# Recognition of coenzyme PQQ synthesis protein D by a nanobody

The target was coenzyme PQQ synthesis protein D from the Terrabacteria group, or possibly one domain of it. Its binding site combined a β-strand, the flanking loops and the faces of neighbouring helices.

Target sequence: MKIKIKEGFLLRKVAGDHVVVPVGEAGKVFHGMIRLNDTGAFLWEQCRKETTKEQVLQAMAEKYEVDESVAADDLDRFLQQLRNAEILEETNE

Starting nanobody (VHH): QVQLVETGGGLVQPGGSLRLSCTASGFTSDLSLSNWVRQAPGKGLEWLSSIDDILGSTLYADSVKGRFTISRDNAKNTLYLQMNSLQPDDTAVYFCAKAVIDSPLMETIYWGQGTQVTVSS

All structures were computed, and each replacement's effect was judged from the modelled interface rather than measured. Residues are numbered sequentially along each chain, not by an antibody scheme.

In the starting model, the binder's CDR3 ran alongside the target strand. Binder Leu105, Glu107, Ile109 and framework Trp111 formed main-chain hydrogen bonds with target Asn37, Arg35, Met33 and His31, respectively. Binder Met106 lay among target Ile34, Leu36, Phe78, Gln81 and Leu82. Each variant was made from and compared with the baseline, the best design up to that point.

## 1. Ile101→Thr

This CDR3 replacement was predicted to boost binding greatly. Isoleucine had made no persistent contact, and threonine only grazed target Gln81. However, the backbones of binder Val100 and Asp102 gained hydrogen bonds to Gln81, while binder Pro104 lost its bond to target Asn37. The smaller, more polar residue may have helped the loop settle around the glutamine. The variant became the baseline.

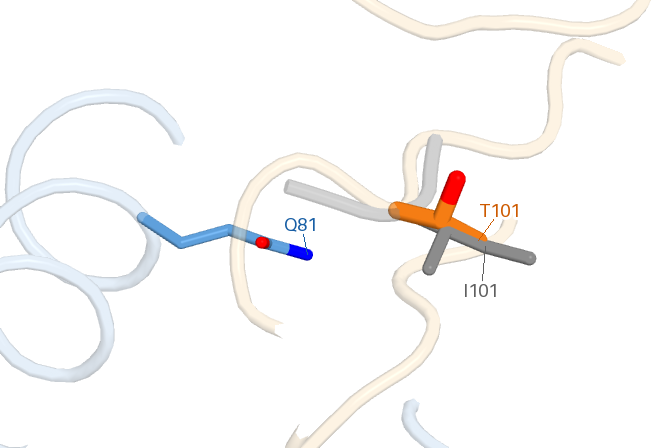
Ile101→Thr beside target Gln81, with the old side chain in gray, the new one in orange and the target in blue. Throughout, dashed lines are the polar contacts of just the one model drawn; the discussion ignores those that don't recur across predictions.

## 2. Ser29→Ala/Leu105→Phe/Glu107→Val

The combination underperformed the baseline in silico. In CDR3, Phe105 reached beyond leucine's contacts to target Gly40 and Leu43. Val107 preserved the backbone pairing with target Arg35 but forfeited the salt bridge, while CDR1 position 29 made no lasting contact in either form. Losing the charge pair was a plausible cost, although no variant isolated it.

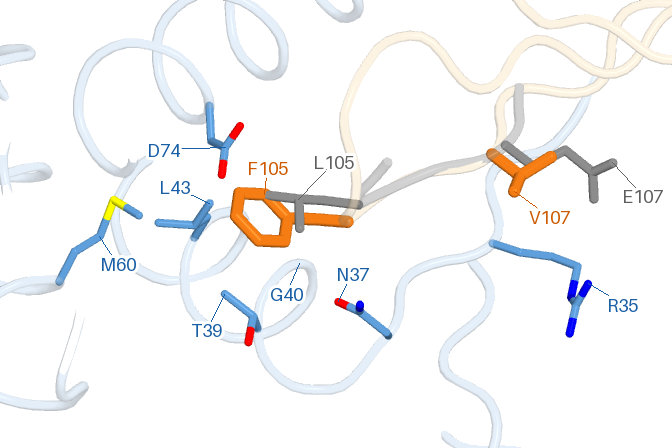
Leu105→Phe/Glu107→Val with target residues including Arg35, Asn37, Gly40 and Leu43.

## 3. Val100→Tyr

Predicted binding was weaker with tyrosine at this CDR3 position. Like valine, it rested against target Gln81 and bonded to it through the backbone, and it added a hydrogen bond to target Asn84. Binder Pro104, however, lost its contact with target Arg77. Accommodating the ring may have shifted the loop, though the contacts gave no clear explanation.

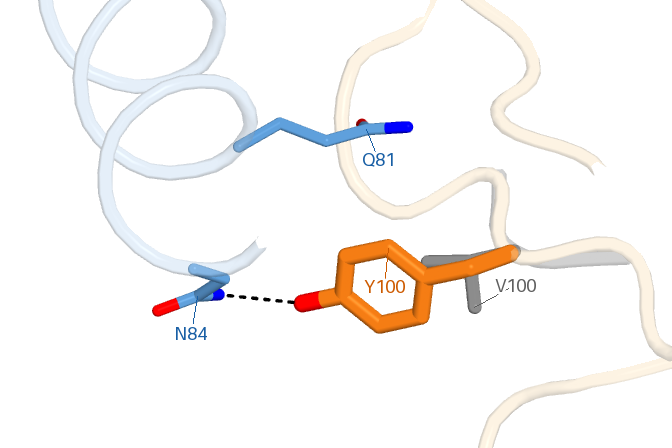
Val100→Tyr near target Gln81 and Asn84.

## 4. Asp30→Thr/Ile54→Arg/Leu105→Asp

The calculation favored this variant. Positions 30 in CDR1 and 54 in CDR2 had no stable target contacts before or after. Asp105 gave up leucine's packing against target Asp74 and Phe78, but added a hydrogen bond to target Asn37 alongside the backbone pairing. The backbones of binder Pro104 and Met106 also gained bonds to target Asn37 and Gln81, respectively. Polar contacts may have repaid the lost hydrophobic ones, but the credit could not be divided among the replacements. All three were carried forward.

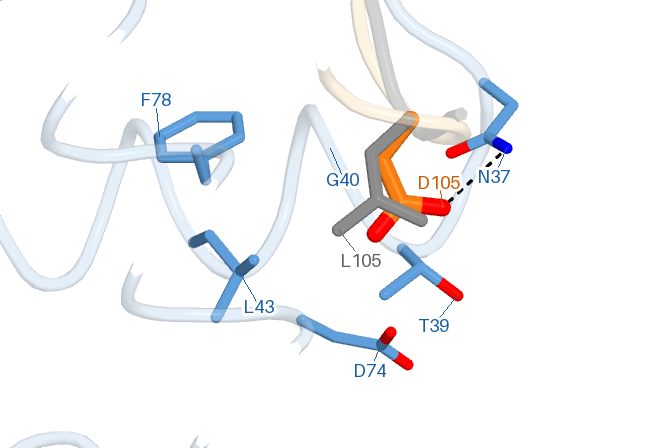
Leu105→Asp with target residues including Asn37, Thr39, Asp74 and Phe78.

## 5. Ser103→Asn

This CDR3 variant was predicted to bind far worse. Asparagine kept the backbone hydrogen bond to target Gln81 but lost serine's contact with target Arg77. Binder Val100 also ceased to pack against Gln81, and binder Pro104 lost its bond to target Asn37. The larger amide probably fitted poorly in this part of the loop.

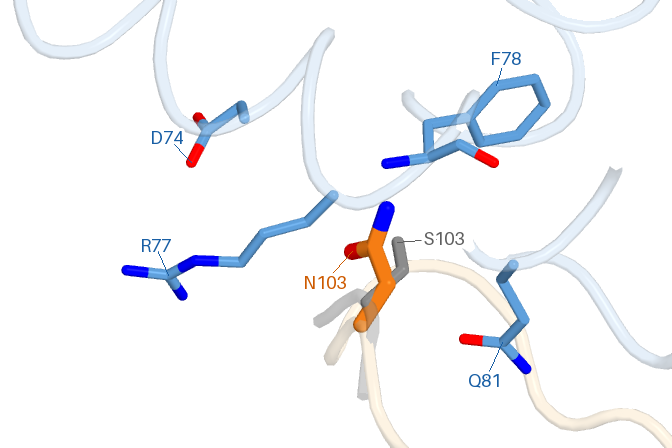
Ser103→Asn beside target Asp74, Arg77, Phe78 and Gln81.

## 6. Asp105→Thr/Thr108→Val/Ile109→Phe

Together, these CDR3 replacements were predicted to diminish binding. Thr105 lacked aspartate's extra hydrogen bond to target Asn37. Val108 still touched target Phe30 and Ile34 but had no hydroxyl to bond with target Gln81. Phe109 added packing against target Arg35, while binder Val100 and Asp102 lost their backbone bonds to Gln81. A depleted polar network could account for the result, without implicating any single replacement.

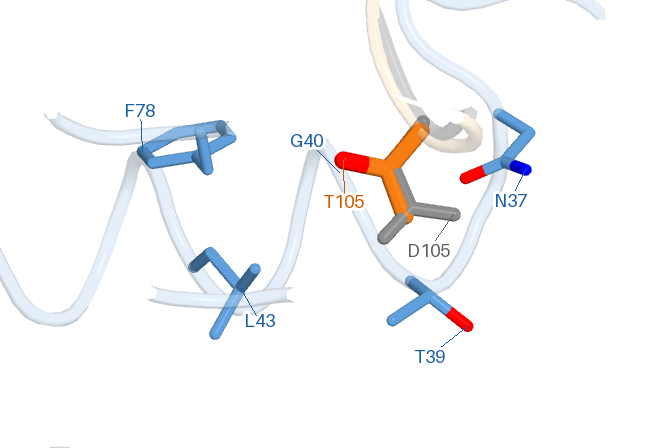
Asp105→Thr with target residues including Asn37, Thr39 and Phe78.

## 7. Thr108→Gln

Glutamine was disfavored by the calculation. Threonine had lain against target Phe30 and Ile34 while hydrogen-bonding to target Gln81. The longer side chain kept Ile34, lost Phe30 and bonded to the backbone of Gln81 instead. Polarity alone therefore seemed insufficient, and threonine's short, branched shape probably mattered too.

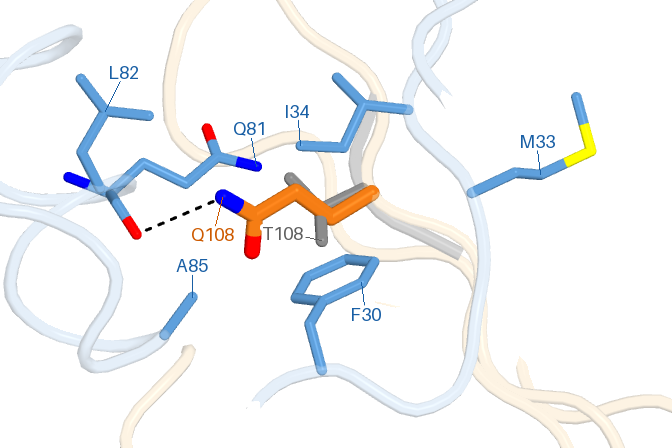
Thr108→Gln among target residues including Phe30, Ile34 and Gln81.

## 8. Ser103→Glu

This variant underperformed in silico by a wide margin. Glutamate formed a salt bridge with target Arg77, which serine had simply rested against, and added packing with target Phe78 and Gln81. Yet, as with asparagine, binder Val100 lost its packing against Gln81 and binder Pro104 its bond to target Asn37. An attractive charge pair apparently could not compensate for disturbing the neighbouring residues.

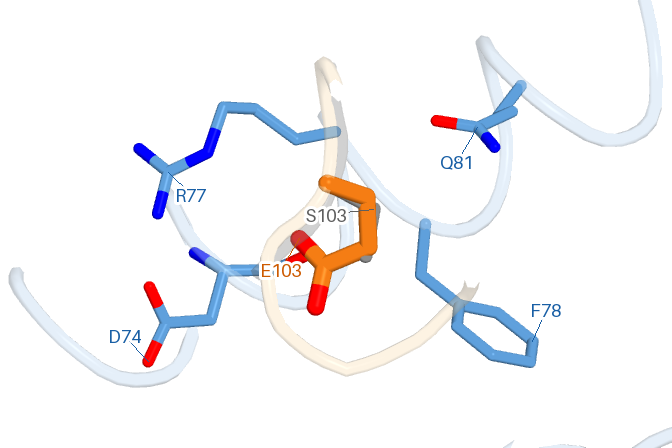
Ser103→Glu beside target Asp74, Arg77, Phe78 and Gln81.

## 9. Pro104→Ala

Predicted binding was essentially unchanged by this CDR3 replacement. Alanine preserved the backbone hydrogen bond to target Asn37 but lost proline's contact with target Arg77. Neither that contact nor the ring's rigidity appeared essential. The baseline retained proline.

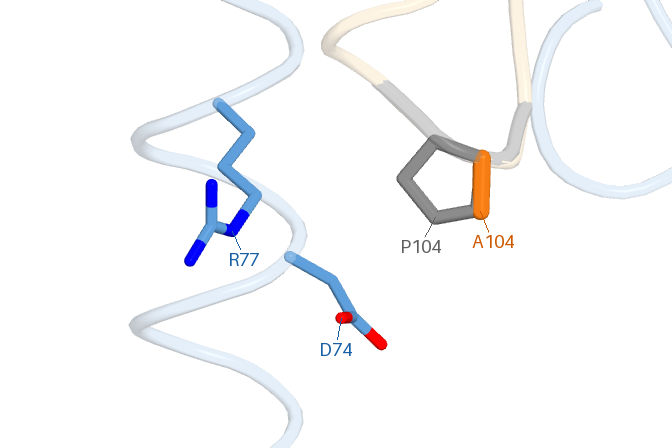
Pro104→Ala near target Asp74 and Arg77.

## 10. Leu33→Arg

With arginine at this CDR1 position, the nanobody outperformed the baseline in silico. Neither residue touched the target consistently, so the contacts did not explain the gain. An indirect effect on loop conformation or overall charge was possible. Arg33 was carried forward.

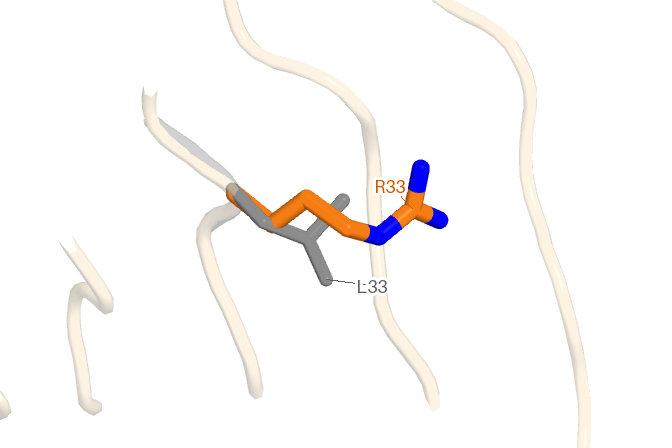
Leu33→Arg in the binder, with no target residue near enough to be drawn.

## 11. Thr108→Leu

The leucine variant was predicted to bind worse. It packed against target Ile34 and Gln81 but lost both threonine's contact with target Phe30 and its hydrogen bond to Gln81. Taken with the valine and glutamine variants, this suggested a site suited to a compact residue offering both a methyl group and a hydroxyl.

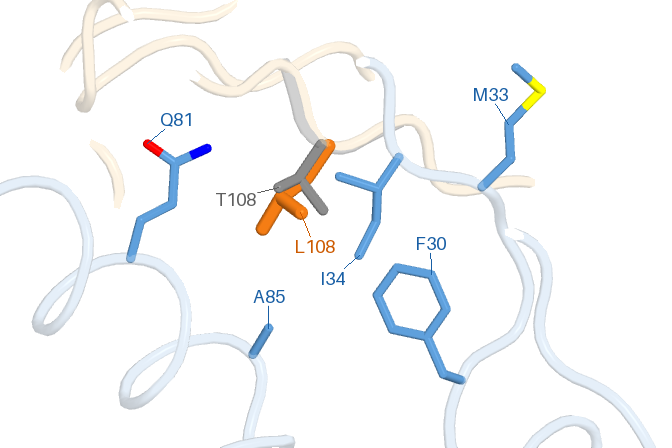
Thr108→Leu among target residues including Phe30, Ile34 and Gln81.

## 12. Asp102→Ala

Removing this CDR3 carboxylate weakened predicted binding. The backbone hydrogen bond to target Gln81 survived, but binder Val100 no longer packed against that residue. Since aspartate had engaged the target through its main chain, its side chain may have contributed indirectly, by shaping the loop or through its charge.

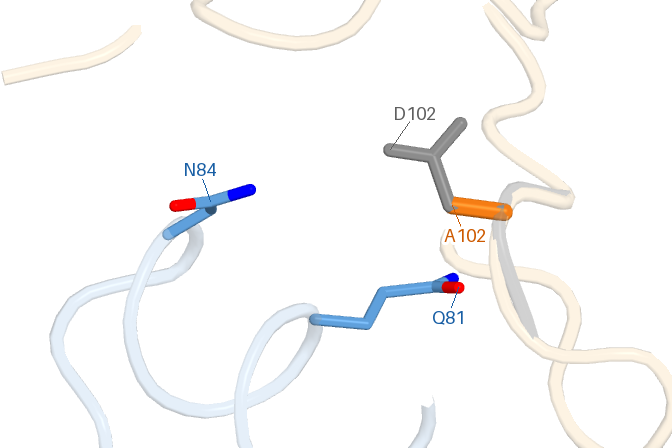
Asp102→Ala near target Gln81 and Asn84.

## 13. Tyr110→Leu

The calculation strongly disfavored this replacement at the end of CDR3. Tyrosine had spanned target Phe30 in a loop and Ala85 in a helix, whereas leucine reached only Phe30. The long, flat phenolic side chain seemed better able to bridge these parts of the site.

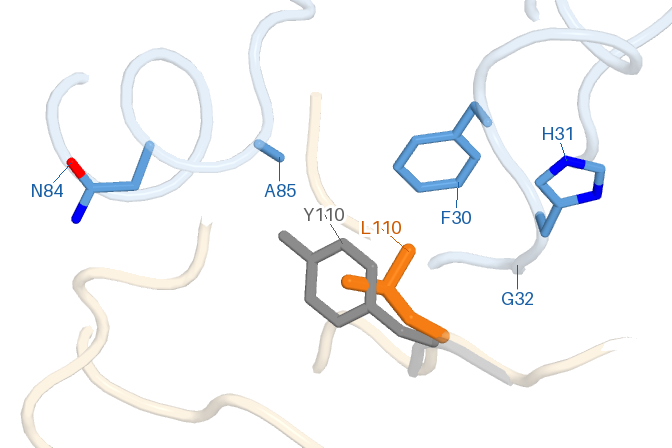
Tyr110→Leu with target residues including Phe30, Asn84 and Ala85.

## 14. Val100→Lys/Ser103→Gly/Tyr110→Phe

Predicted binding was far weaker for this combination. Lys100 lost valine's hold on target Gln81 and merely brushed target Asn84, while Gly103 retained only glancing contact with target Arg77 and Gln81. Phe110, like leucine, kept target Phe30 but lost Ala85, hinting that tyrosine's hydroxyl supplied useful reach. Binder Asp102 and Thr108 also lost their hydrogen bonds to Gln81. The penalty could not be assigned to one replacement.

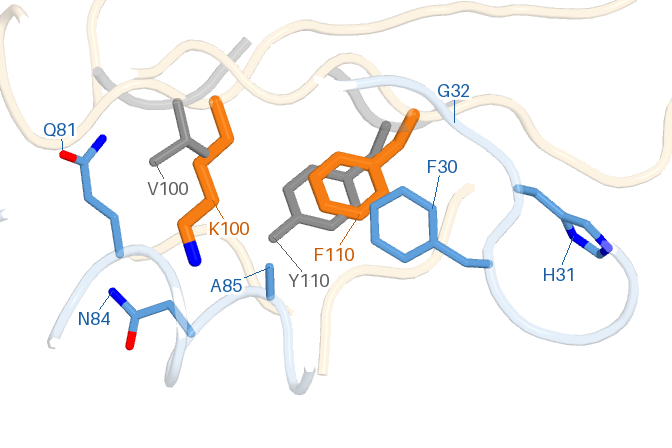
Val100→Lys/Tyr110→Phe with target residues including Phe30, Gln81, Asn84 and Ala85.

## 15. Thr101→His/Asp102→Phe/Ile109→Phe

These bulkier CDR3 residues together underperformed in silico. His101, like threonine, hardly touched target Gln81. Phe102 added packing against target Arg77, Gln80 and Gln81, and Phe109 contacted target Arg35 as well as Met33, but binder Val100 lost its packing against Gln81. Broader aromatic contact apparently did not offset the changes to the loop or its charge.

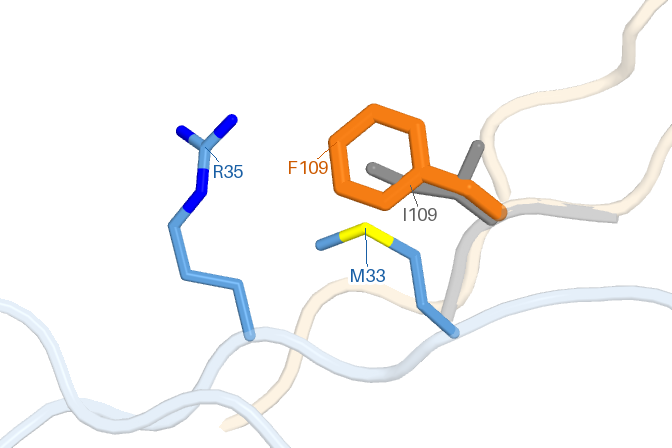
Ile109→Phe beside target Met33 and Arg35.

## 16. Asp102→Ser

Serine at this position was predicted to diminish binding. As with alanine, the backbone bond to target Gln81 persisted while binder Val100 lost its packing there. A small polar side chain thus seemed no substitute for the carboxylate.

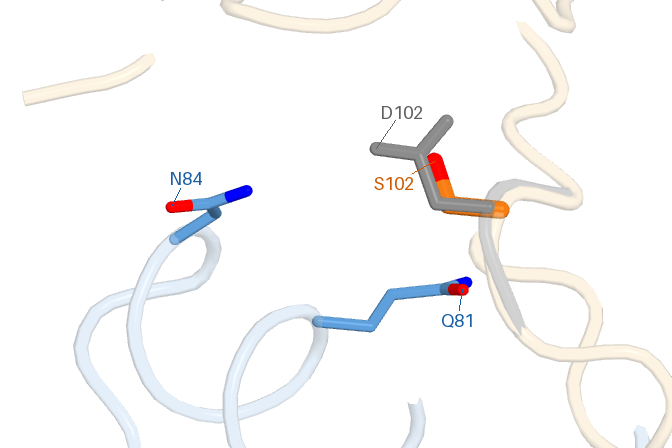
Asp102→Ser near target Gln81 and Asn84.

## The final design and the preferences of the site

The best design overall was variant 10, which carried Asp30→Thr/Leu33→Arg/Ile54→Arg/Ile101→Thr/Leu105→Asp. It was predicted to bind far better than the starting nanobody, and its interface was modelled with confidence.

Final sequence: QVQLVETGGGLVQPGGSLRLSCTASGFTSTLSRSNWVRQAPGKGLEWLSSIDDRLGSTLYADSVKGRFTISRDNAKNTLYLQMNSLQPDDTAVYFCAKAVTDSPDMETIYWGQGTQVTVSS

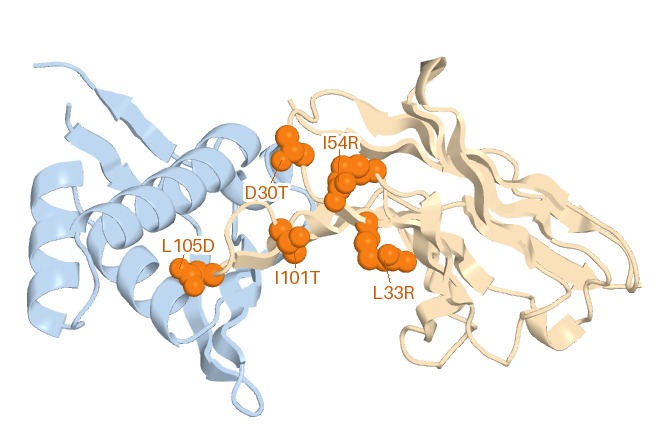
The whole final complex, with the target in pale blue, the binder in pale orange and side chains that differ from the start as orange spheres.

The predictions favored a binder that paired with the target strand through the backbones of positions 105, 107, 109 and 111, and surrounded target Gln81 with hydrogen bonds from positions 100, 102, 103, 106 and 108. Binder Met106 occupied the largely hydrophobic patch between strand and helix, Trp111 covered target residues 31 to 33, and Glu107 paired with target Arg35, although none of these three was varied alone.

Among binder side chains, the clearest computed preferences were for threonine over isoleucine at 101, a small serine at 103 and a far-reaching tyrosine at 110. Compact Val100, acidic Asp102 and hydroxyl-bearing Thr108 were also favored, as was Arg33 outside the contact surface, while position 104 tolerated alanine. Asp105 offered a polar partner to target Asn37 despite the like charge of nearby target Asp74, but was favored only as part of a combination.

The predictions argued against enlarging binder positions 100, 103 or 108, removing the carboxylate at 102, or shortening Tyr110. Variants that added aromatic packing or a salt bridge were disfavored when existing contacts were lost in the exchange.